A phenylalanine on a helix near the C-terminus marked this site on the target, a TlpA family protein disulfide reductase from Thermoactinomycetaceae. The binder was a 115-residue nanobody (VHH). All structures and outcomes described here were computational predictions, evaluated at the interface, and none was measured.

Target sequence: MKATEFSLPDLSGKIHQLGNYRGQIVWLEFWVSWCAACQVSLSNRNVLYCSLNTREVAFLTINVTGREANPDRVRDFIKRAGFQFPVLCDRGTETYDAYNISSVPADVLITPQGEIHGIYDETVPLTSIIQEVGFLLSKS

Starting nanobody: QVQLVESGGGLVQAGGSLRLSCAASGFSGEIYLMAWYRQAPGKEREWVAAIFLGNGETKYADSVKGRFTISRDNAKNTVYLQMNSLKPEDTAVYYCYVFNLQRYWGQGTQVTVSA

Predicted structure:
Amino acid sequence: MKATEFSLPDLSGKIHQLGNYRGQIVWLEFWVSWCAACQVSLSNRNVLYCSLNTREVAFLTINVTGREANPDRVRDFIKRAGFQFPVLCDRGTETYDAYNISSVPADVLITPQGEIHGIYDETVPLTSIIQEVGFLLSKS
Amino acid sequence: QVQLVESGGGLVQAGGSLRLSCAASGFSGEIYLMAWYRQAPGKEREWVAAIFLGNGETKYADSVKGRFTISRDNAKNTVYLQMNSLKPEDTAVYYCYVFNLQRYWGQGTQVTVSA
Repeated sequence: MKATEFSLPDLSGKIHQLGNYRGQIVWLEFWVSWCAACQVSLSNRNVLYCSLNTREVAFLTINVTGREANPDRVRDFIKRAGFQFPVLCDRGTETYDAYNISSVPADVLITPQGEIHGIYDETVPLTSIIQEVGFLLSKS
Repeated sequence: QVQLVESGGGLVQAGGSLRLSCAASGFSGEIYLMAWYRQAPGKEREWVAAIFLGNGETKYADSVKGRFTISRDNAKNTVYLQMNSLKPEDTAVYYCYVFNLQRYWGQGTQVTVSA
């Protein structure tokens, strides 16, 4: 299934388009700042992000701004946590809805060809997602 | 020092069997995935089989399903490819692949299946 295109600003205002990542595995995480499970998930992914080869795997997070109680707190949340990964800002819930995400945190793996490989909720261990990344890398 | 050592290749008649081994050593981190690829002369490298070391799940290319079995030695970072009912089109260099957040490829072992 082809992944829905998006064009979203990060916290600095830089626009990220899904199509610009062709040739890379794209790993998305959808999240909101008030969600405790998201905070744990992002912390674990931040450690991983610092070890990943970013030329082969683009790890991007999408803050679901339409589900934030106070979107202004997102910038401070990221600054206080010291997260190094990109934070993209959804337009309300537009991208969240287009990917049929029903809860956060949720991870999406997209192939170098722009097709959805899998969508994972919080019950899927991080190691399972890492294994799928390794498999996708072996095929490219 | 990271090493991937393939062994078990050779010449076999069609319908025969071979067992390939890949021993992985020198890795400082967790190995998440081991897989086999093959490359025939003049063709692109193609995936054959994979084993996910976290849960033991296995996957196979359609061309080898029912004939090849990937397995692991739990005491070692060693993975096997049991190849049964071999066909001449299985002739290729077989490569081991390891993923531990980085990609690693072995040097390959030749499998030749004569008609």

Numbering ran sequentially along each chain, with no antibody scheme. The phenylalanine was the target's F135, on a helix that also presented T127, I130, Q131, E132, G134, L137 and S138. The stretch from the target's L48 to E56 lay alongside. The nanobody met this surface with all three CDRs and with framework residues Y37 and W47. Each mutant was built on the incumbent, the best design up to that point, and compared with it. Mutated positions always refer to the nanobody.

Carrying F to L at position 52 and K to G at position 59, the complex was predicted to be far less stable than the incumbent. In CDR2, F52 had rested against the target's Q131, E132 and F135, while K59 had formed a salt bridge with E132. The mutant could not be placed reliably. Losing the aromatic ring or the charge pair might have been responsible, but the two mutations were not separated.

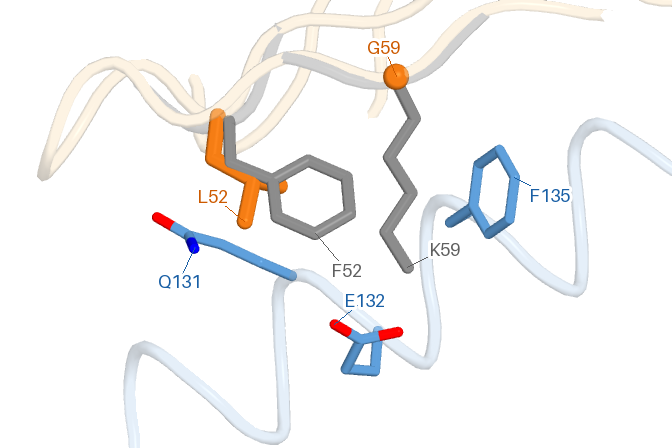
F to L at position 52 and K to G at position 59, overlaid on the earlier pose near the target's Q131, E132 and F135, with old side chains gray, new ones orange and target residues blue. Dashes in these pictures mark polar contacts in a single prediction; the discussion ignores those that don't recur across predictions.

The modeled complex suggested that F to H at position 99 greatly loosened binding. F99, in CDR3, had lain on a hydrophobic patch made of the target's I130, V133, G134 and L137. No dependable pose emerged with histidine, whose smaller, polar ring probably suited that patch poorly.

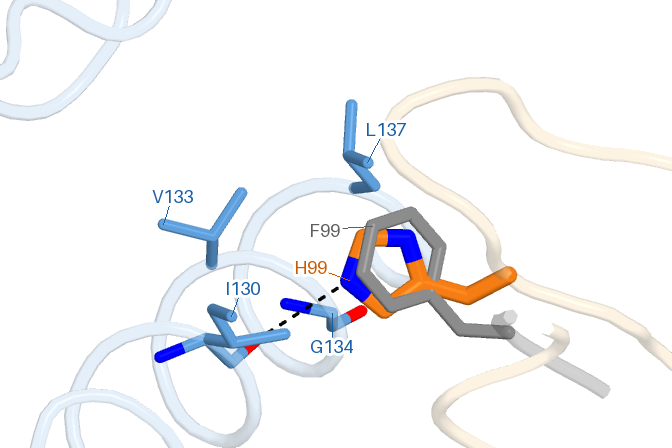
F to H at position 99, with the target's I130, V133, G134 and L137.

For Q to S at position 102, the computed call was that binding went down. This CDR3 glutamine had only grazed the target's S51, yet the mutant's placement was uncertain. So light a contact did not explain the loss.

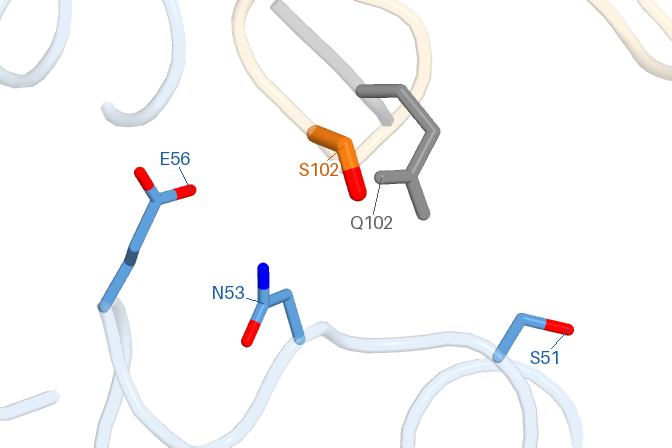
Q to S at position 102, with the target's S51, N53 and E56.

Scoring F to D at position 99 together with L to N at position 101 suggested much poorer binding. F99 had covered the hydrophobic patch, and its CDR3 neighbor L101 had touched the target's L48. The model found no trustworthy arrangement for the mutant. Burying charged or polar groups against nonpolar ones is generally costly, which fitted the histidine result, although neither mutation could be blamed alone.

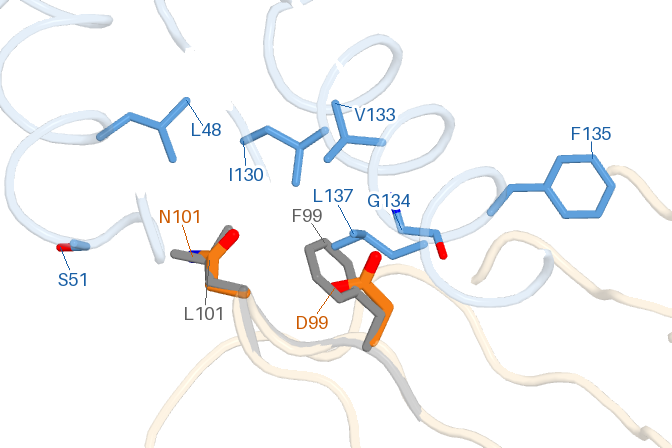
F to D at position 99 and L to N at position 101, overlaid on the earlier pose near the target's L48, I130, V133, G134 and L137.

With L to Y at position 53, the modeled complex appeared less stable than the incumbent. L53, in CDR2, had made only glancing contact with the target's Q131, and the tyrosine mutant had no well-defined pose. The larger ring may have been hard to accommodate in the loop.

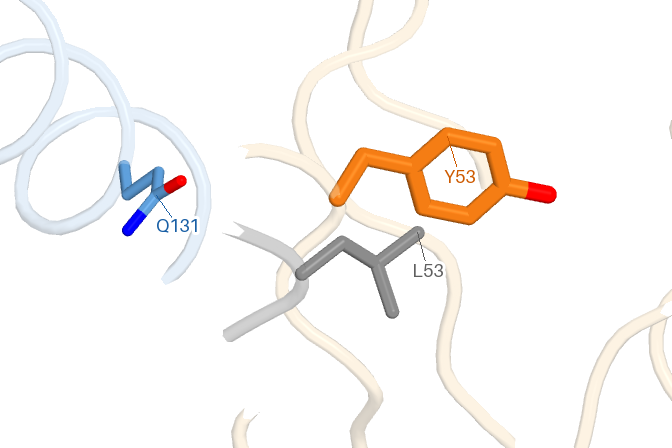
L to Y at position 53, with the target's Q131.

Modeling indicated that L to Y at position 33, combined with F to R at position 52, loosened binding sharply. L33, in CDR1, had sat against the target's G134 and F135, with F52 also leaning on F135. The mutant could not be positioned with confidence. Crowding by tyrosine and a charge beside the target's ring were both plausible causes.

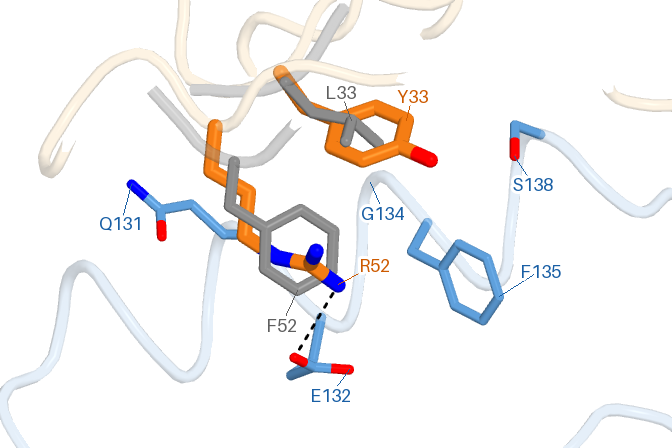
L to Y at position 33 and F to R at position 52, with the target's Q131, E132, G134, F135 and S138.

The call for L to V at position 53 was that predicted binding stayed about flat, and the incumbent was kept. Valine brushed the target's Q131 just as leucine had. This position seemed to accept either aliphatic side chain more readily than tyrosine.

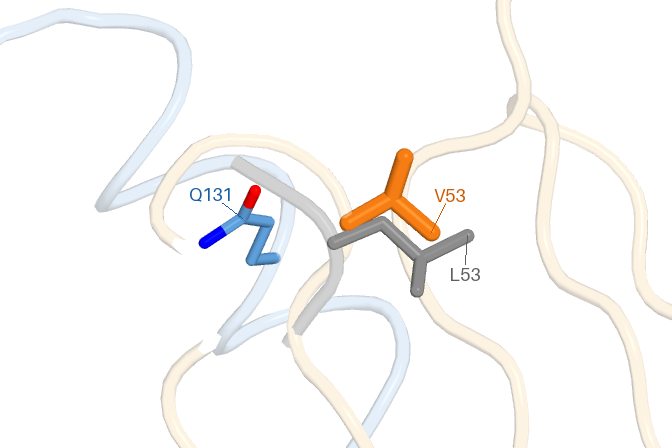
L to V at position 53, with the target's Q131.

Scoring L to V at position 33 along with F to G at position 52 suggested much better binding, and this mutant became the incumbent. V33 kept the contacts with the target's G134 and F135 and added Q131, whereas G52 only skimmed Q131 and F135. The nanobody's N55 gained a hydrogen bond to Q131, and its W47 moved from F135 to S138 and K139. The hydrogen bond from Y37 to the S138 side chain was lost, as was the salt bridge from K59 to E132.

Removing bulk may have let the helix settle differently against the nanobody, though the credit belonged to the pair of mutations. The result also showed that neither F52 nor that salt bridge was indispensable in the model.

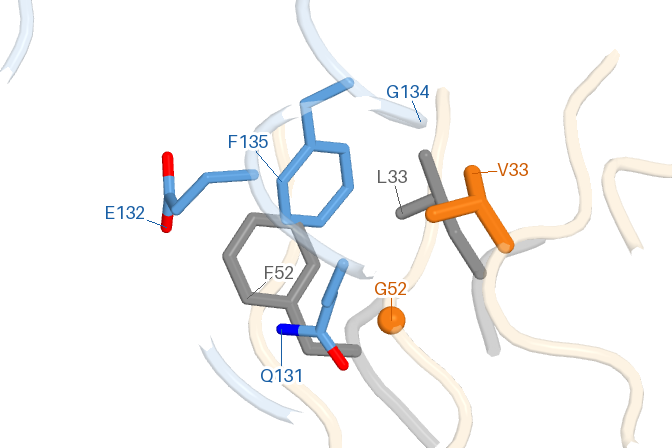
L to V at position 33 and F to G at position 52, with the target's Q131, E132, G134 and F135.

Carrying S to T at position 28, the complex was computed to be about as stable as the incumbent, which stayed in place. Neither side chain at this CDR1 position made lasting contact with the target, so the extra methyl group had little to act on.

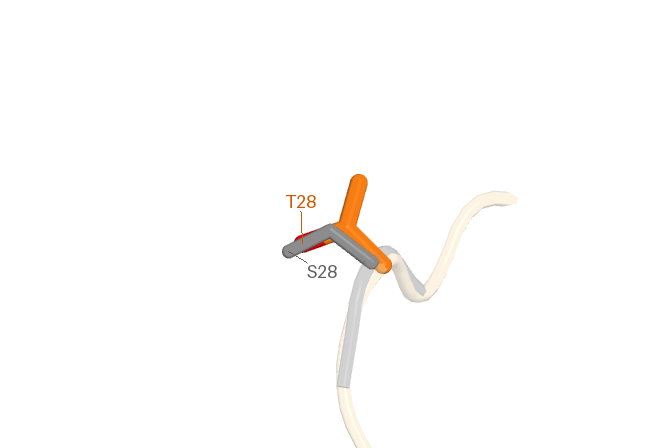
S to T at position 28, with no target residue near enough to be drawn.

The model suggested that E to S at position 57, with Q to L at position 102, weakened binding. E57, in CDR2, had lain against the target's F135, close to the like charge of E132. Serine removed that repulsion and hydrogen-bonded to Q131, but gave up the F135 contact. Neither glutamine nor leucine at 102 engaged the target steadily, yet the neighboring L101 lost touch with the target's S51 and I130. The lost packing may have outweighed the polar gains, with each mutation's share unknown.

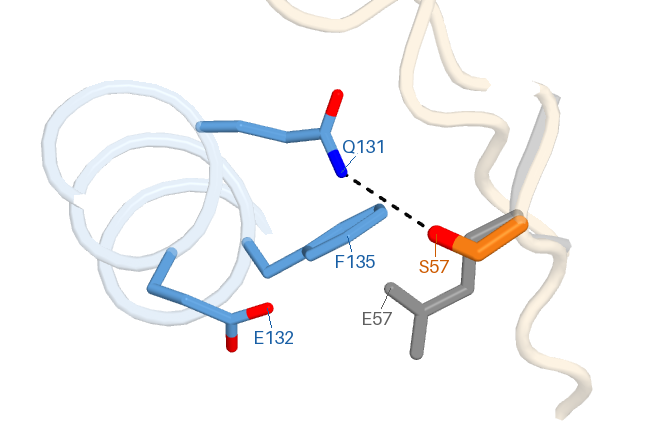
E to S at position 57, with the target's Q131, E132 and F135.

For G to R at position 52, the prediction was that binding fell steeply. Glycine had sat lightly by the target's Q131 and F135, and arginine left the pose unresolved. Since this mutation came alone, it suggested that the space beside F135 could not take a long, charged side chain.

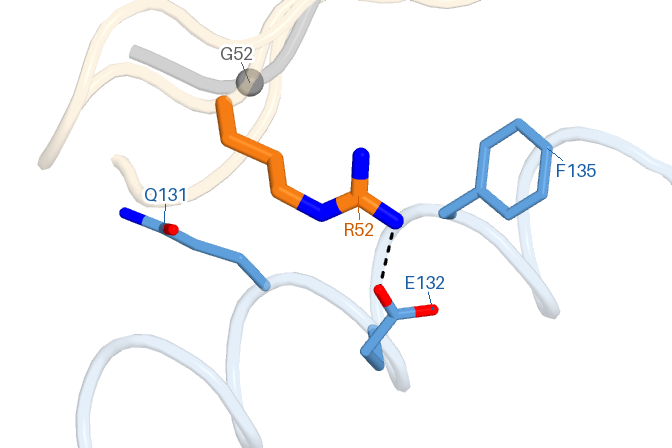
G to R at position 52, with the target's Q131, E132 and F135.

Scoring G to V at position 54 pointed to better binding, and the mutation was carried forward. G54, in CDR2, had offered only a backbone hydrogen bond to the target's Q131. Valine preserved it and added side-chain contact with T127 and Q131. The backbone of the nanobody's L53 also bonded to Q131, while L101 slipped away from the target's S51. A small branched side chain apparently filled unused space without disturbing the polar contacts.

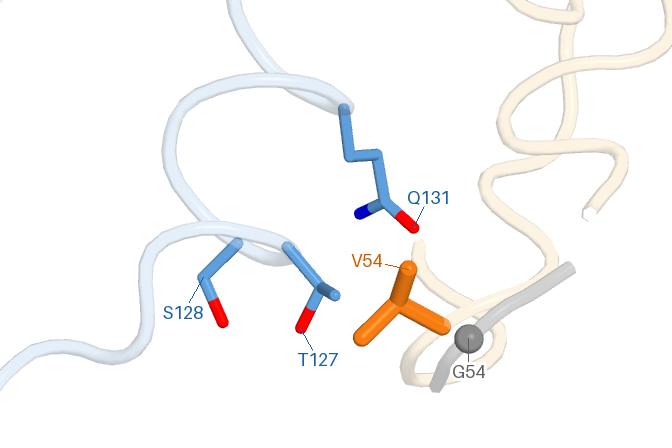
G to V at position 54, with the target's T127, S128 and Q131.

With Y to P at position 97, the predicted complex looked less stable than the incumbent. Y97, at the base of CDR3, had rested on the target's S138, and proline made no persistent contact. The nanobody's W47 lost a hydrogen bond to S138, while its R103 gained one to S140. Proline lacks a backbone NH and may have distorted the strand leading into the loop.

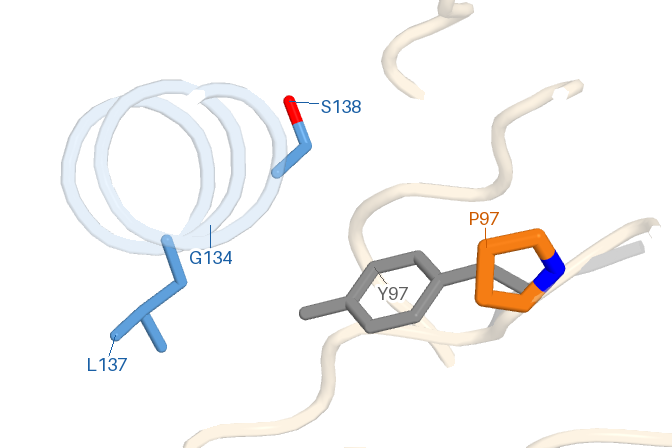
Y to P at position 97, with the target's G134, L137 and S138.

The modeled complex indicated that R to M at position 103 loosened binding. R103, in CDR3, had formed a salt bridge with the target's E56 and a hydrogen bond to the backbone of L137. Methionine touched both residues but could make neither bond. A new backbone hydrogen bond between L101 and the target's N53 evidently did not compensate.

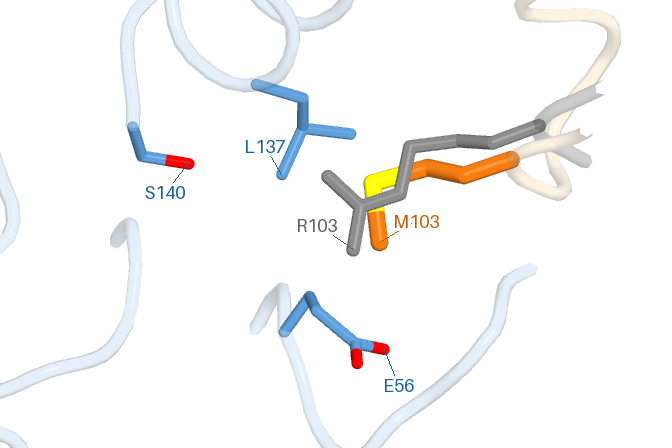
R to M at position 103, with the target's E56, L137 and S140.

The computed call for Y to N at position 97 was that binding went up, making this mutant the incumbent. Like proline, asparagine gave up the contact with the target's S138, and W47 again lost its hydrogen bond, so those losses alone could not account for the proline result. This time F99 gained contact with the target's I130 and V133, although the nanobody's K59 came near the like charge of K139. A smaller residue with a normal backbone may have let F99 seat more fully.

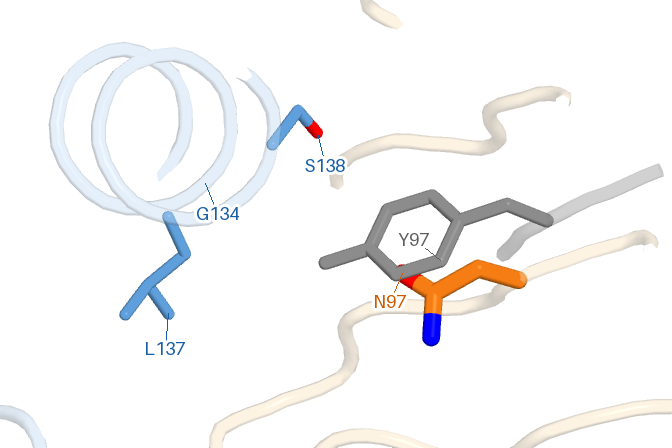
Y to N at position 97, with the target's G134, L137 and S138.

The best design overall combined L to V at position 33, F to G at position 52, G to V at position 54 and Y to N at position 97. Its interface was modeled with confidence, and its predicted binding was far better than that of the starting nanobody.

Final nanobody: QVQLVESGGGLVQAGGSLRLSCAASGFSGEIYVMAWYRQAPGKEREWVAAIGLVNGETKYADSVKGRFTISRDNAKNTVYLQMNSLKPEDTAVYYCNVFNLQRYWGQGTQVTVSA

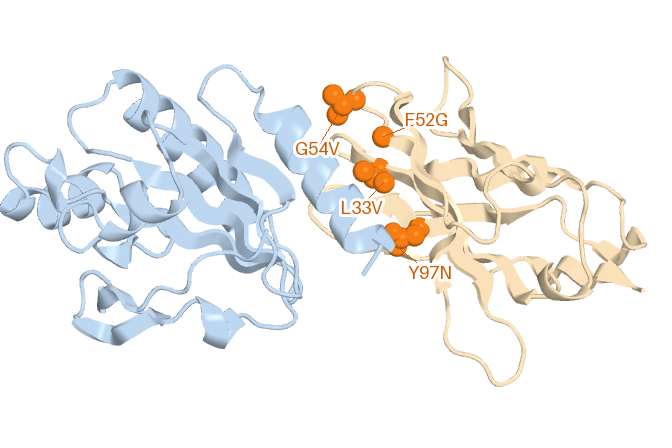
The whole final complex, with the target pale blue, the nanobody pale orange and the side chains that differ from the start as orange spheres.

Taken together, the predictions favored a nonpolar core with polar anchors at its edges. The target's I130, V133, G134 and L137 were best served by phenylalanine at nanobody position 99, with L101 beside it reaching L48. Around the target's F135, the models preferred valine at 33 paired with glycine at 52. The target's Q131 took hydrogen bonds from N55 and the CDR2 backbone, with valine at 54 adding contact there and at T127. Arginine at 103 suited the target's E56 and the L137 backbone. Y37 and W47 covered S138, and asparagine was preferred to tyrosine at 97.

The predictions argued against polar replacements at 99, arginine at 52, tyrosine at 53, proline at 97 and removing the charge at 103. Both mutants that replaced Q102 also fared worse, for reasons its own contacts left unclear.